The surface covered by this antibody Fv takes in the end of a helix, the adjoining strands and several loops, with charged side chains set among hydrophobic patches. It belongs to a small-conductance mechanosensitive channel from Algoriphagus, and the sequence may represent a single domain.

Target: MDILKTALLEMCRKNKKAFFYPEDILKIMFPEDWDQFLPELKSLLEELLQEGEIVLKSKDPKIQFSELSNYSFKIKCNTKP

Starting Fv: VH: QVQLQQPGAEVVKPGASVRLSCKASGYDSTKYRINWVKQRPGQGLEWIGNILPYKGRINHNEKFKSKATLTADTSSSTAYMQLSSLTSDDSAVYYCARGGLSGFIFVYWGQGTTLTVSS VL: DVQMTQSPASLSVSVGETVTITCRASENVDDNLAWYQQKQGKSPQLLVYAADELAAGVPSRFSGSGSGTQYSLKINSLQSEDFGSYYCQHNSYKSITFGSGTKLEIK

Here is the predicted structure of the unmutated complex.
Amino acid sequence: MDILKTALLEMCRKNKKAFFYPEDILKIMFPEDWDQFLPELKSLLEELLQEGEIVLKSKDPKIQFSELSNYSFKIKCNTKP
Amino acid sequence: QVQLQQPGAEVVKPGASVRLSCKASGYDSTKYRINWVKQRPGQGLEWIGNILPYKGRINHNEKFKSKATLTADTSSSTAYMQLSSLTSDDSAVYYCARGGLSGFIFVYWGQGTTLTVSS
Amino acid sequence: DVQMTQSPASLSVSVGETVTITCRASENVDDNLAWYQQKQGKSPQLLVYAADELAAGVPSRFSGSGSGTQYSLKINSLQSEDFGSYYCQHNSYKSITFGSGTKLEIK
């Protein structure tokens, strides 16, 4: 959903080189229903991670996408300076 | 249990082409980039490029853009690199490596294929 | 086009010593830097990513640091299994360059 990608990119610009929790985007956009949009967020993050547009900070870099929902994690944006 | 299986050795003649394979198992091979890395004897690592099998999205090191062609067969979970117009400079170990969740760090490596280009 | 300058090229040290390897990028890589270890005759293995994040299973005697254009890998209390070659790698902006490598040998 283009709205979600736009919100993620805005969070990137605000946080610049800092790591942040991606689900905070959903909590801002959909404060009462944010957890219902976790599948859409996950799909977007998978695409952006494999395109090199974001970097994930996690306990184990060998975690697979199928396991990702079991962990709290932060992301950082890999945008042009 | 993630594994990347590569043939141990290939011997080819100068001027020929060769297609190196990297067979993935233990994960959904369509969703992760496969990177290719060259290492000549006693030398360092050179990144060749990568492919995301899901959409066939490719990034190349410009040095290798005309030398190496990257493809993937999602039905067999196998990535391929074809090297063309082989010379002795192409004699090296070639690794495939799976990207992590961030597709540009290399969390799993194949054992490498030793390519020898010999008359 | 980011160039990576890694130093030293080789180092002779004893078990128990502390080692620092450096990697300089030709431009800011925004902590998009990884370190790999390669033992002789083996495939490389990831040690550090995102400049300072230790990969799972890597001993705590390894640590990464740095920012911008200057990065370091530190090995405290060097063990016999730590001898081999070490490579930095930038992975900014959908591009990848390895450093030239550091060969770590037993004295």

All structures and outcomes here are model predictions, untested by experiment. Numbering runs sequentially along each chain, and antibody residues are marked heavy or light.

## Design 1: heavy Y54K + R57K

With both swaps in heavy CDR-H2, the design ranks better than the start. Position 54 has no steady contact as tyrosine or lysine, and heavy K57 only grazes target E51, where arginine formed a salt bridge. Elsewhere, heavy L101 gains a backbone hydrogen bond with target L56. The swapped residues' own contacts do not explain the gain, but this becomes the working design.

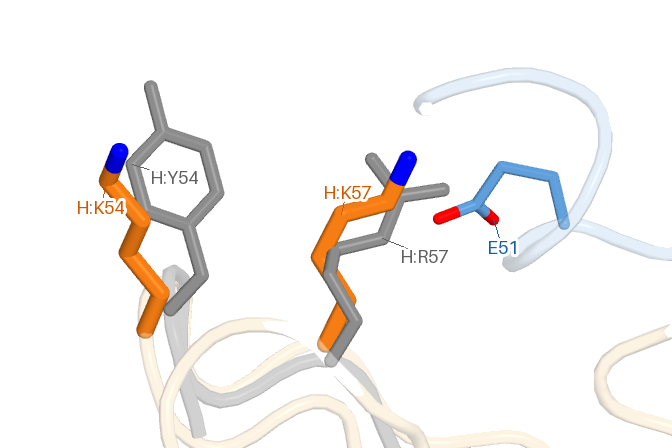
Heavy Y54K + R57K near target E51, with old side chains gray, new ones orange and target residues blue. Throughout, dashed lines are the polar contacts of just the one model drawn; the discussion ignores those that don't recur across predictions.

## Design 2: light E53D

Light E53D, in CDR-L2, ranks worse than the working design. Aspartate keeps the salt bridge with target K57 but loses glutamate's packing against that lysine and target F19. The extra methylene appears to matter as well as the charge.

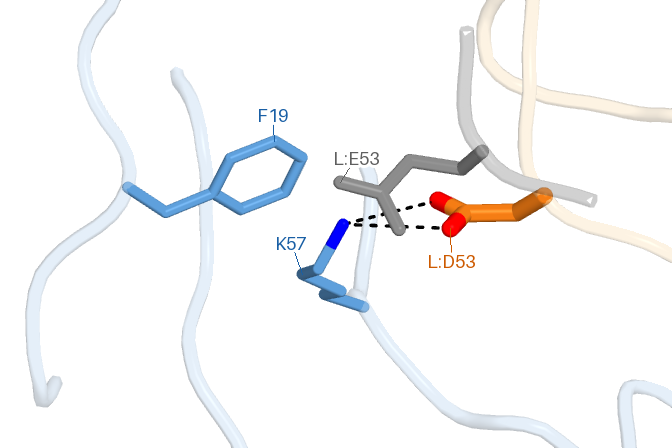
Light E53D beside target F19 and K57.

## Design 3: heavy I105A

Heavy I105A, in CDR-H3, leaves the ranking about level. Alanine gives up isoleucine's contact with target V55, while heavy K31 and Y32 engage target E46, perhaps compensating. The working design keeps isoleucine.

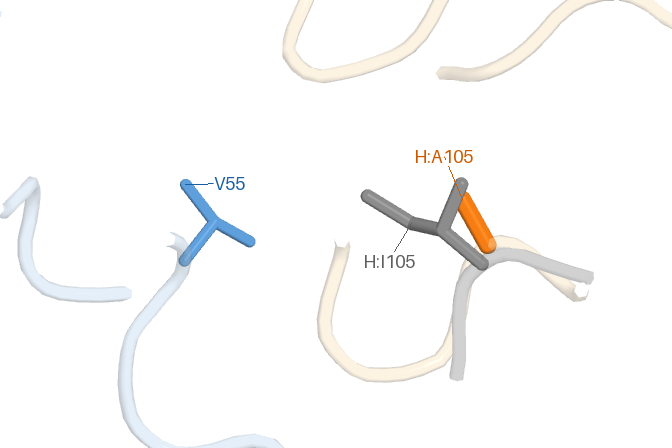
Heavy I105A beside target V55.

## Design 4: heavy R33H

The design with heavy R33H, in CDR-H1, ranks far worse. Histidine still hydrogen-bonds to the backbone of target Q50, but the salt bridge with target E51 disappears. A shorter, mostly neutral side chain probably cannot supply arginine's reach and charge.

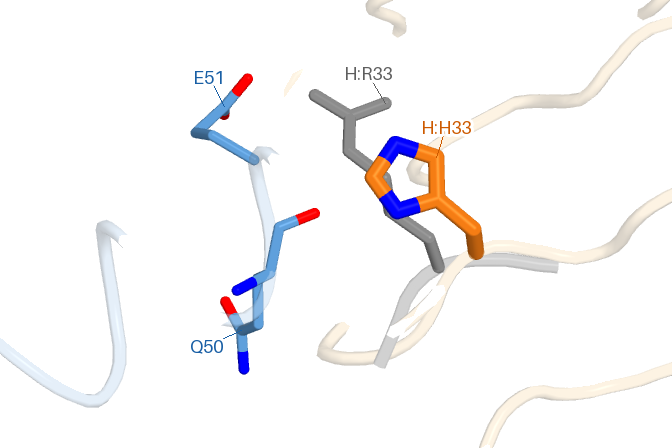
Heavy R33H with target Q50 and E51.

## Design 5: heavy R33Y + S102D

Together, heavy R33Y + S102D rank far worse. Tyrosine lies against target Q50 but cannot replace the salt bridge with target E51. Position 102 in CDR-H3 only brushes target L49 and V55 as either residue, and the pose shifts. The lost charge pair is a plausible cause, though the aspartate may contribute.

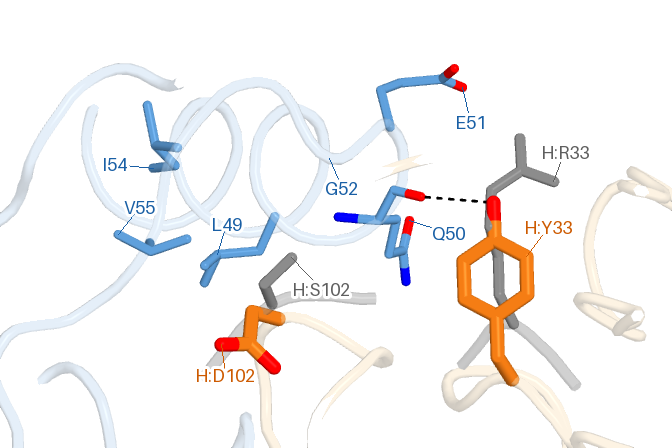
Heavy R33Y + S102D with target L49, Q50, E51 and V55.

## Design 6: light E53K + A56K

Adding two lysines to CDR-L2 with light E53K + A56K gives a design that ranks worse. Light K53 abandons target F19 and K57 for S58, plausibly through charge repulsion. Light K56 trades contact with target K59 for hydrogen bonds from its backbone to target D60 and K62, as the whole Fv shifts.

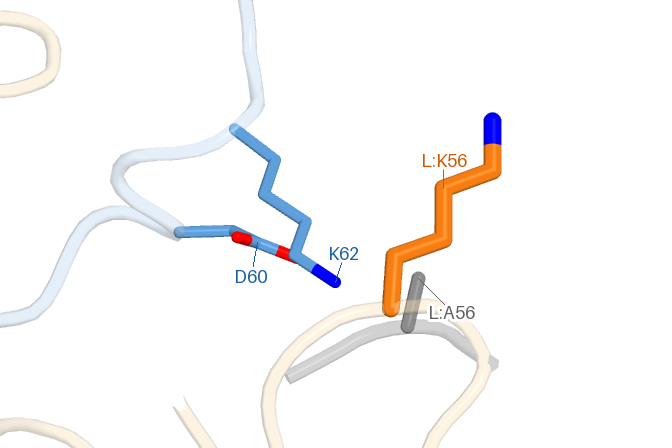
Light A56K with target D60 and K62, the old binder laid onto the new pose.

## Design 7: heavy Y32F

Heavy Y32F, which removes a hydroxyl from CDR-H1, ranks worse. Tyrosine rests against target Q50, whereas phenylalanine hardly reaches it, and heavy L101 loses its backbone bond with target L56. The hydroxyl may help seat the ring beside this polar surface.

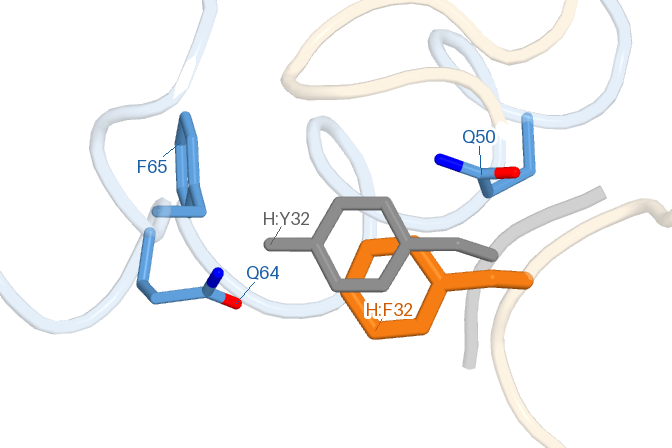
Heavy Y32F near target Q50, Q64 and F65.

## Design 8: heavy Y32F + light A50G

Pairing heavy Y32F with light A50G ranks far worse. No reliable pose emerges, so the new contacts are unknown. Glycine removes the CDR-L2 methyl group that touched target F19 and may loosen the loop, apparently compounding the cost of phenylalanine.

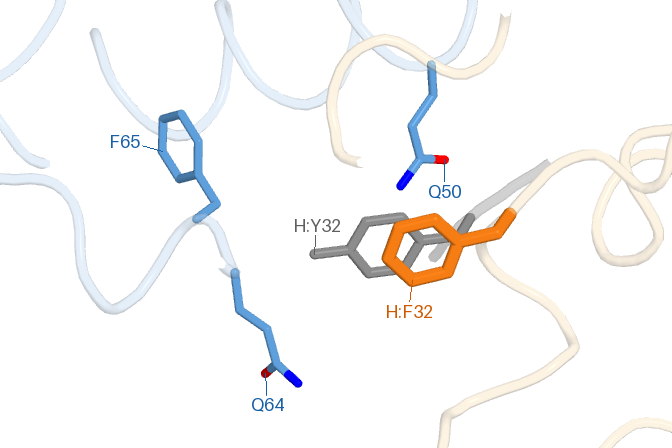
Heavy Y32F near target Q50, Q64 and F65.

## Design 9: heavy F104T + light N32E

Heavy F104T + light N32E ranks worse. In CDR-H3, threonine loses the ring's packing over target E51 and G52. In CDR-L1, glutamate loses asparagine's hydrogen bonds to target K76 and N78. The pose moves, and either loss could be responsible.

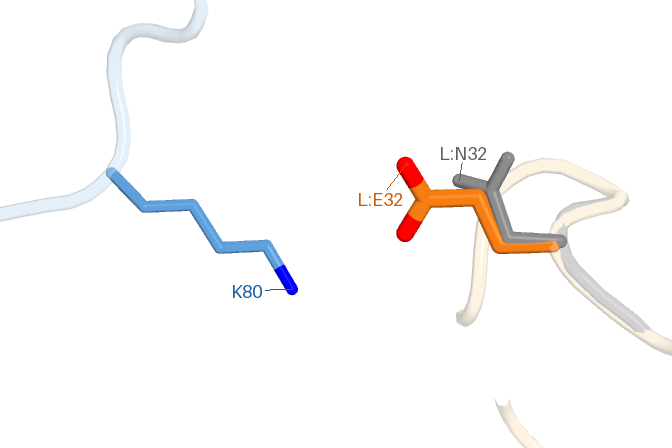
Light N32E near target K80, the old binder laid onto the new pose.

## Design 10: heavy K31T

After heavy K31T, in CDR-H1, the design ranks far worse. Lysine only skims target E46 and Q50, and threonine skims Q50 and F65, so direct contacts explain little. A positive charge near target E46 may help, and heavy L101 also loses its bond with target L56.

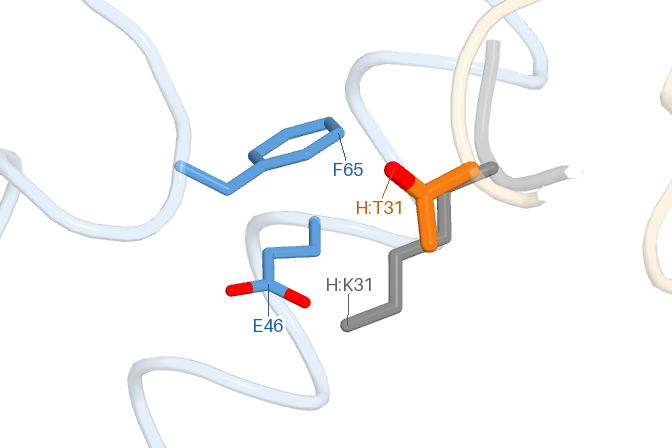
Heavy K31T near target E46 and F65.

## Design 11: heavy R33W + F104T

The combination heavy R33W + F104T ranks worse. Tryptophan preserves a hydrogen bond to the target Q50 backbone but has no charge to pair with E51, and threonine leaves target E51 and G52 uncovered. Both swaps thus withdraw contacts from the helix end, and the pose shifts.

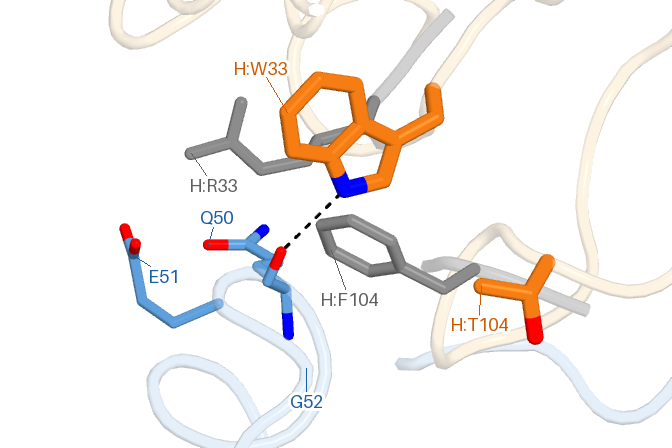
Heavy R33W + F104T with target Q50, E51 and G52.

## Design 12: light N32Q

Light N32Q adds just one methylene, yet ranks far worse. Glutamine keeps the contacts with target N78 but loses the hydrogen bond to K76, while heavy I105 and light Y49 leave target V55. The site seems to suit the shorter amide.

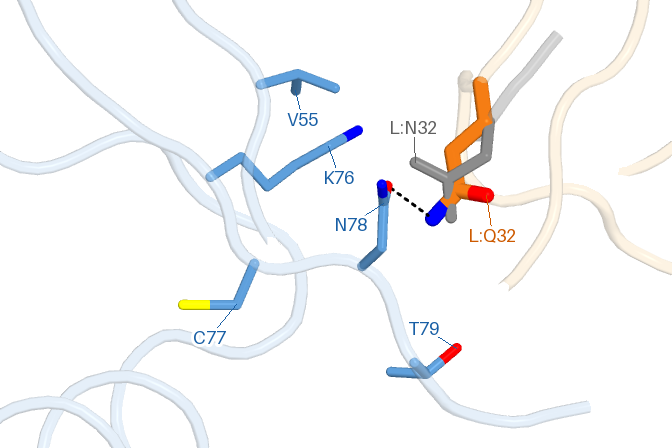
Light N32Q with target V55, K76 and N78.

## Design 13: heavy L101Q + light E53D

With heavy L101Q + light E53D, the design ranks far worse. In CDR-H3, glutamine adds hydrogen bonds to target S58, D60 and I63 but loses leucine's backbone bond with L56. Light D53 again misses target F19. The drop exceeds that of E53D alone, suggesting that a polar amide fits poorly among target L56, F65 and L68.

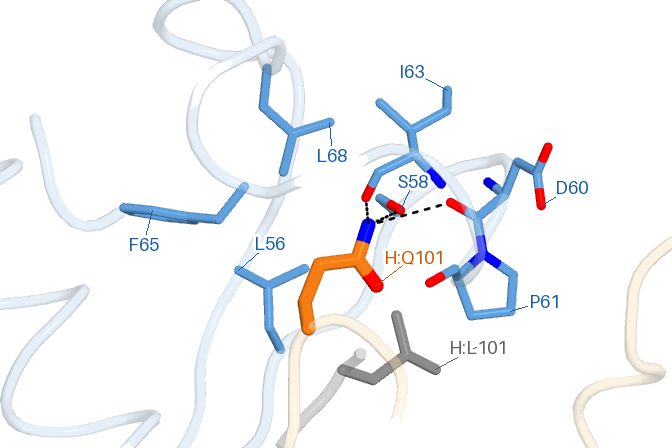
Heavy L101Q among target L56, S58, D60, I63, F65 and L68.

## Design 14: light Y93F

Light Y93F, in CDR-L3, ranks worse. Phenylalanine settles against target T79, K80 and P81, but the hydrogen bond from this position's backbone to target N78 is gone. Heavy L101 again loses its bond with target L56, so the new packing may come at the expense of the wider fit.

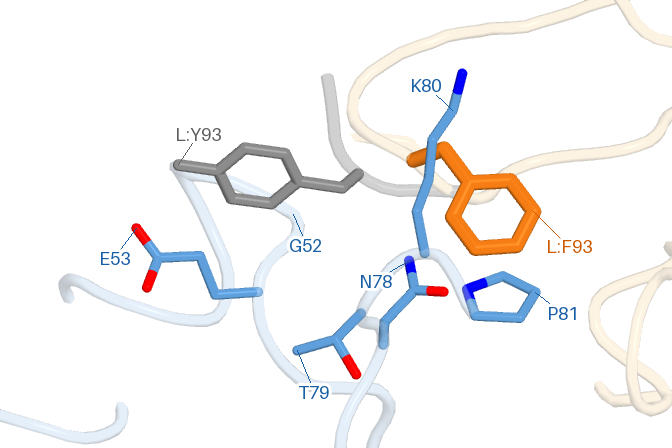
Light Y93F beside target N78, T79, K80 and P81.

## Design 15: heavy L101I

Exchanging isomers with heavy L101I ranks worse. Isoleucine touches target L56, I63, F65 and L68, but its backbone bonds to Q50 and P61 instead of L56. Branching nearer the backbone may reposition the loop, since heavy I105 also leaves target V55.

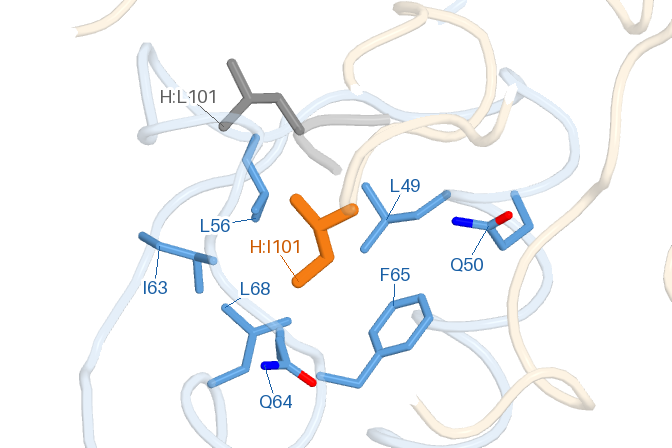
Heavy L101I among target L56, I63, F65 and L68, the old binder laid onto the new pose.

## Design 16: heavy V107D

Heavy V107D, in CDR-H3, ranks better. Valine touches target P61, whereas aspartate has no steady partner. Elsewhere, heavy K31 gains a salt bridge with target E46 and heavy Y32 moves from target Q50 to L49. The benefit may be indirect, as the aspartate's contacts do not account for it. This becomes the working design.

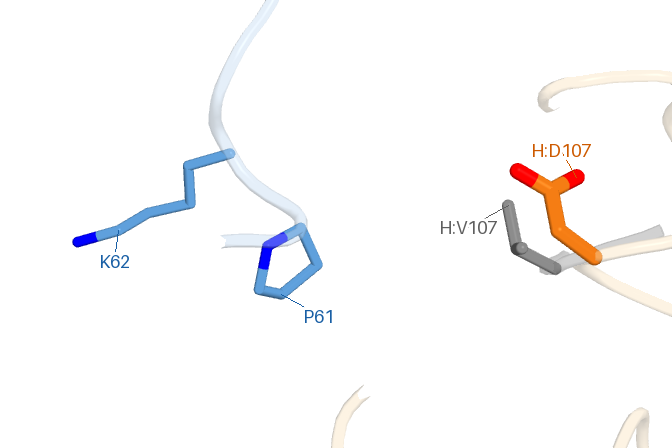
Heavy V107D near target P61 and K62.

## Design 17: heavy L101E + light N32T

Heavy L101E + light N32T ranks far worse, and no trustworthy pose is found. The swaps replace the leucine whose backbone bonds with target L56 and the asparagine that bonds with target N78. A charge in a hydrophobic patch is probably costly, but the two effects cannot be separated.

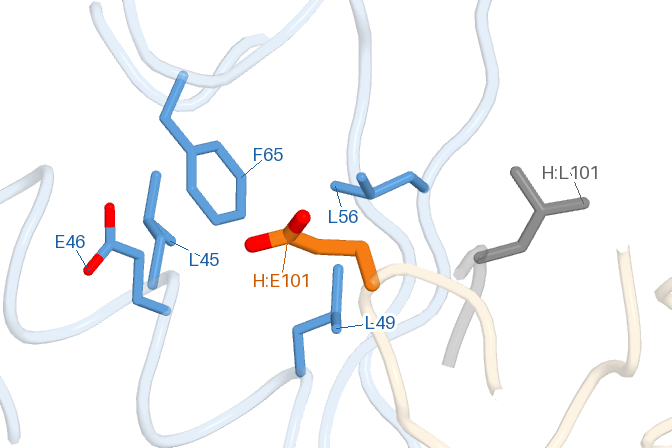
Heavy L101E near target L49, L56 and F65, the variant laid onto the earlier design's pose.

## The resulting Fv

Design 16 is the best overall. It carries heavy Y54K + R57K + V107D, ranks far better than the start and has a confidently predicted interface.

Final Fv: VH: QVQLQQPGAEVVKPGASVRLSCKASGYDSTKYRINWVKQRPGQGLEWIGNILPKKGKINHNEKFKSKATLTADTSSSTAYMQLSSLTSDDSAVYYCARGGLSGFIFDYWGQGTTLTVSS VL: DVQMTQSPASLSVSVGETVTITCRASENVDDNLAWYQQKQGKSPQLLVYAADELAAGVPSRFSGSGSGTQYSLKINSLQSEDFGSYYCQHNSYKSITFGSGTKLEIK

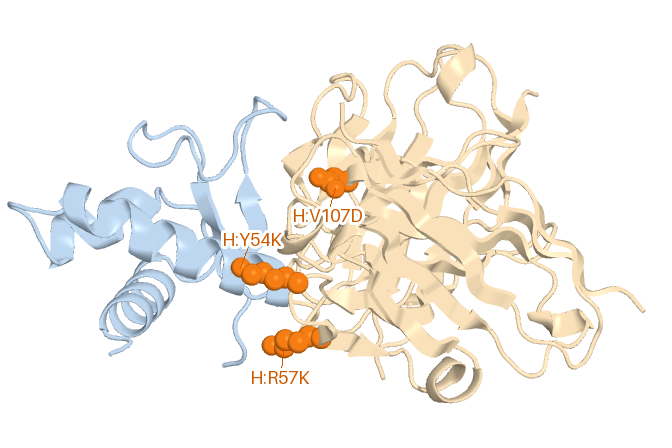
The whole final complex, with the target pale blue, the binder pale orange and side chains that differ from the start as orange spheres.

## What this target wants

At the acidic helix end, the predictions favor long, positive side chains: heavy K31 for target E46, and heavy R33 for E51, which heavy K57 and light K94 also reach. Aromatic heavy Y32 and F104 cover the neighboring surface. At heavy 101 they favor leucine, with its backbone bonded to target L56, while heavy 105 tolerates alanine.

On the light chain, they favor glutamate at 53 to reach both target F19 and K57, a short amide at 32 for target N78, and tyrosine at 93. The favored swaps at heavy 54 and 107 place charges at positions with no steady target contact.

The predictions argue against removing the positive charges at heavy 31 and 33, making heavy 101 polar, lengthening light N32, shortening light E53 or stripping the hydroxyl from heavy Y32 or light Y93. Extra contacts at a swapped residue do not by themselves improve predicted binding, because the rest of the interface often rearranges with them.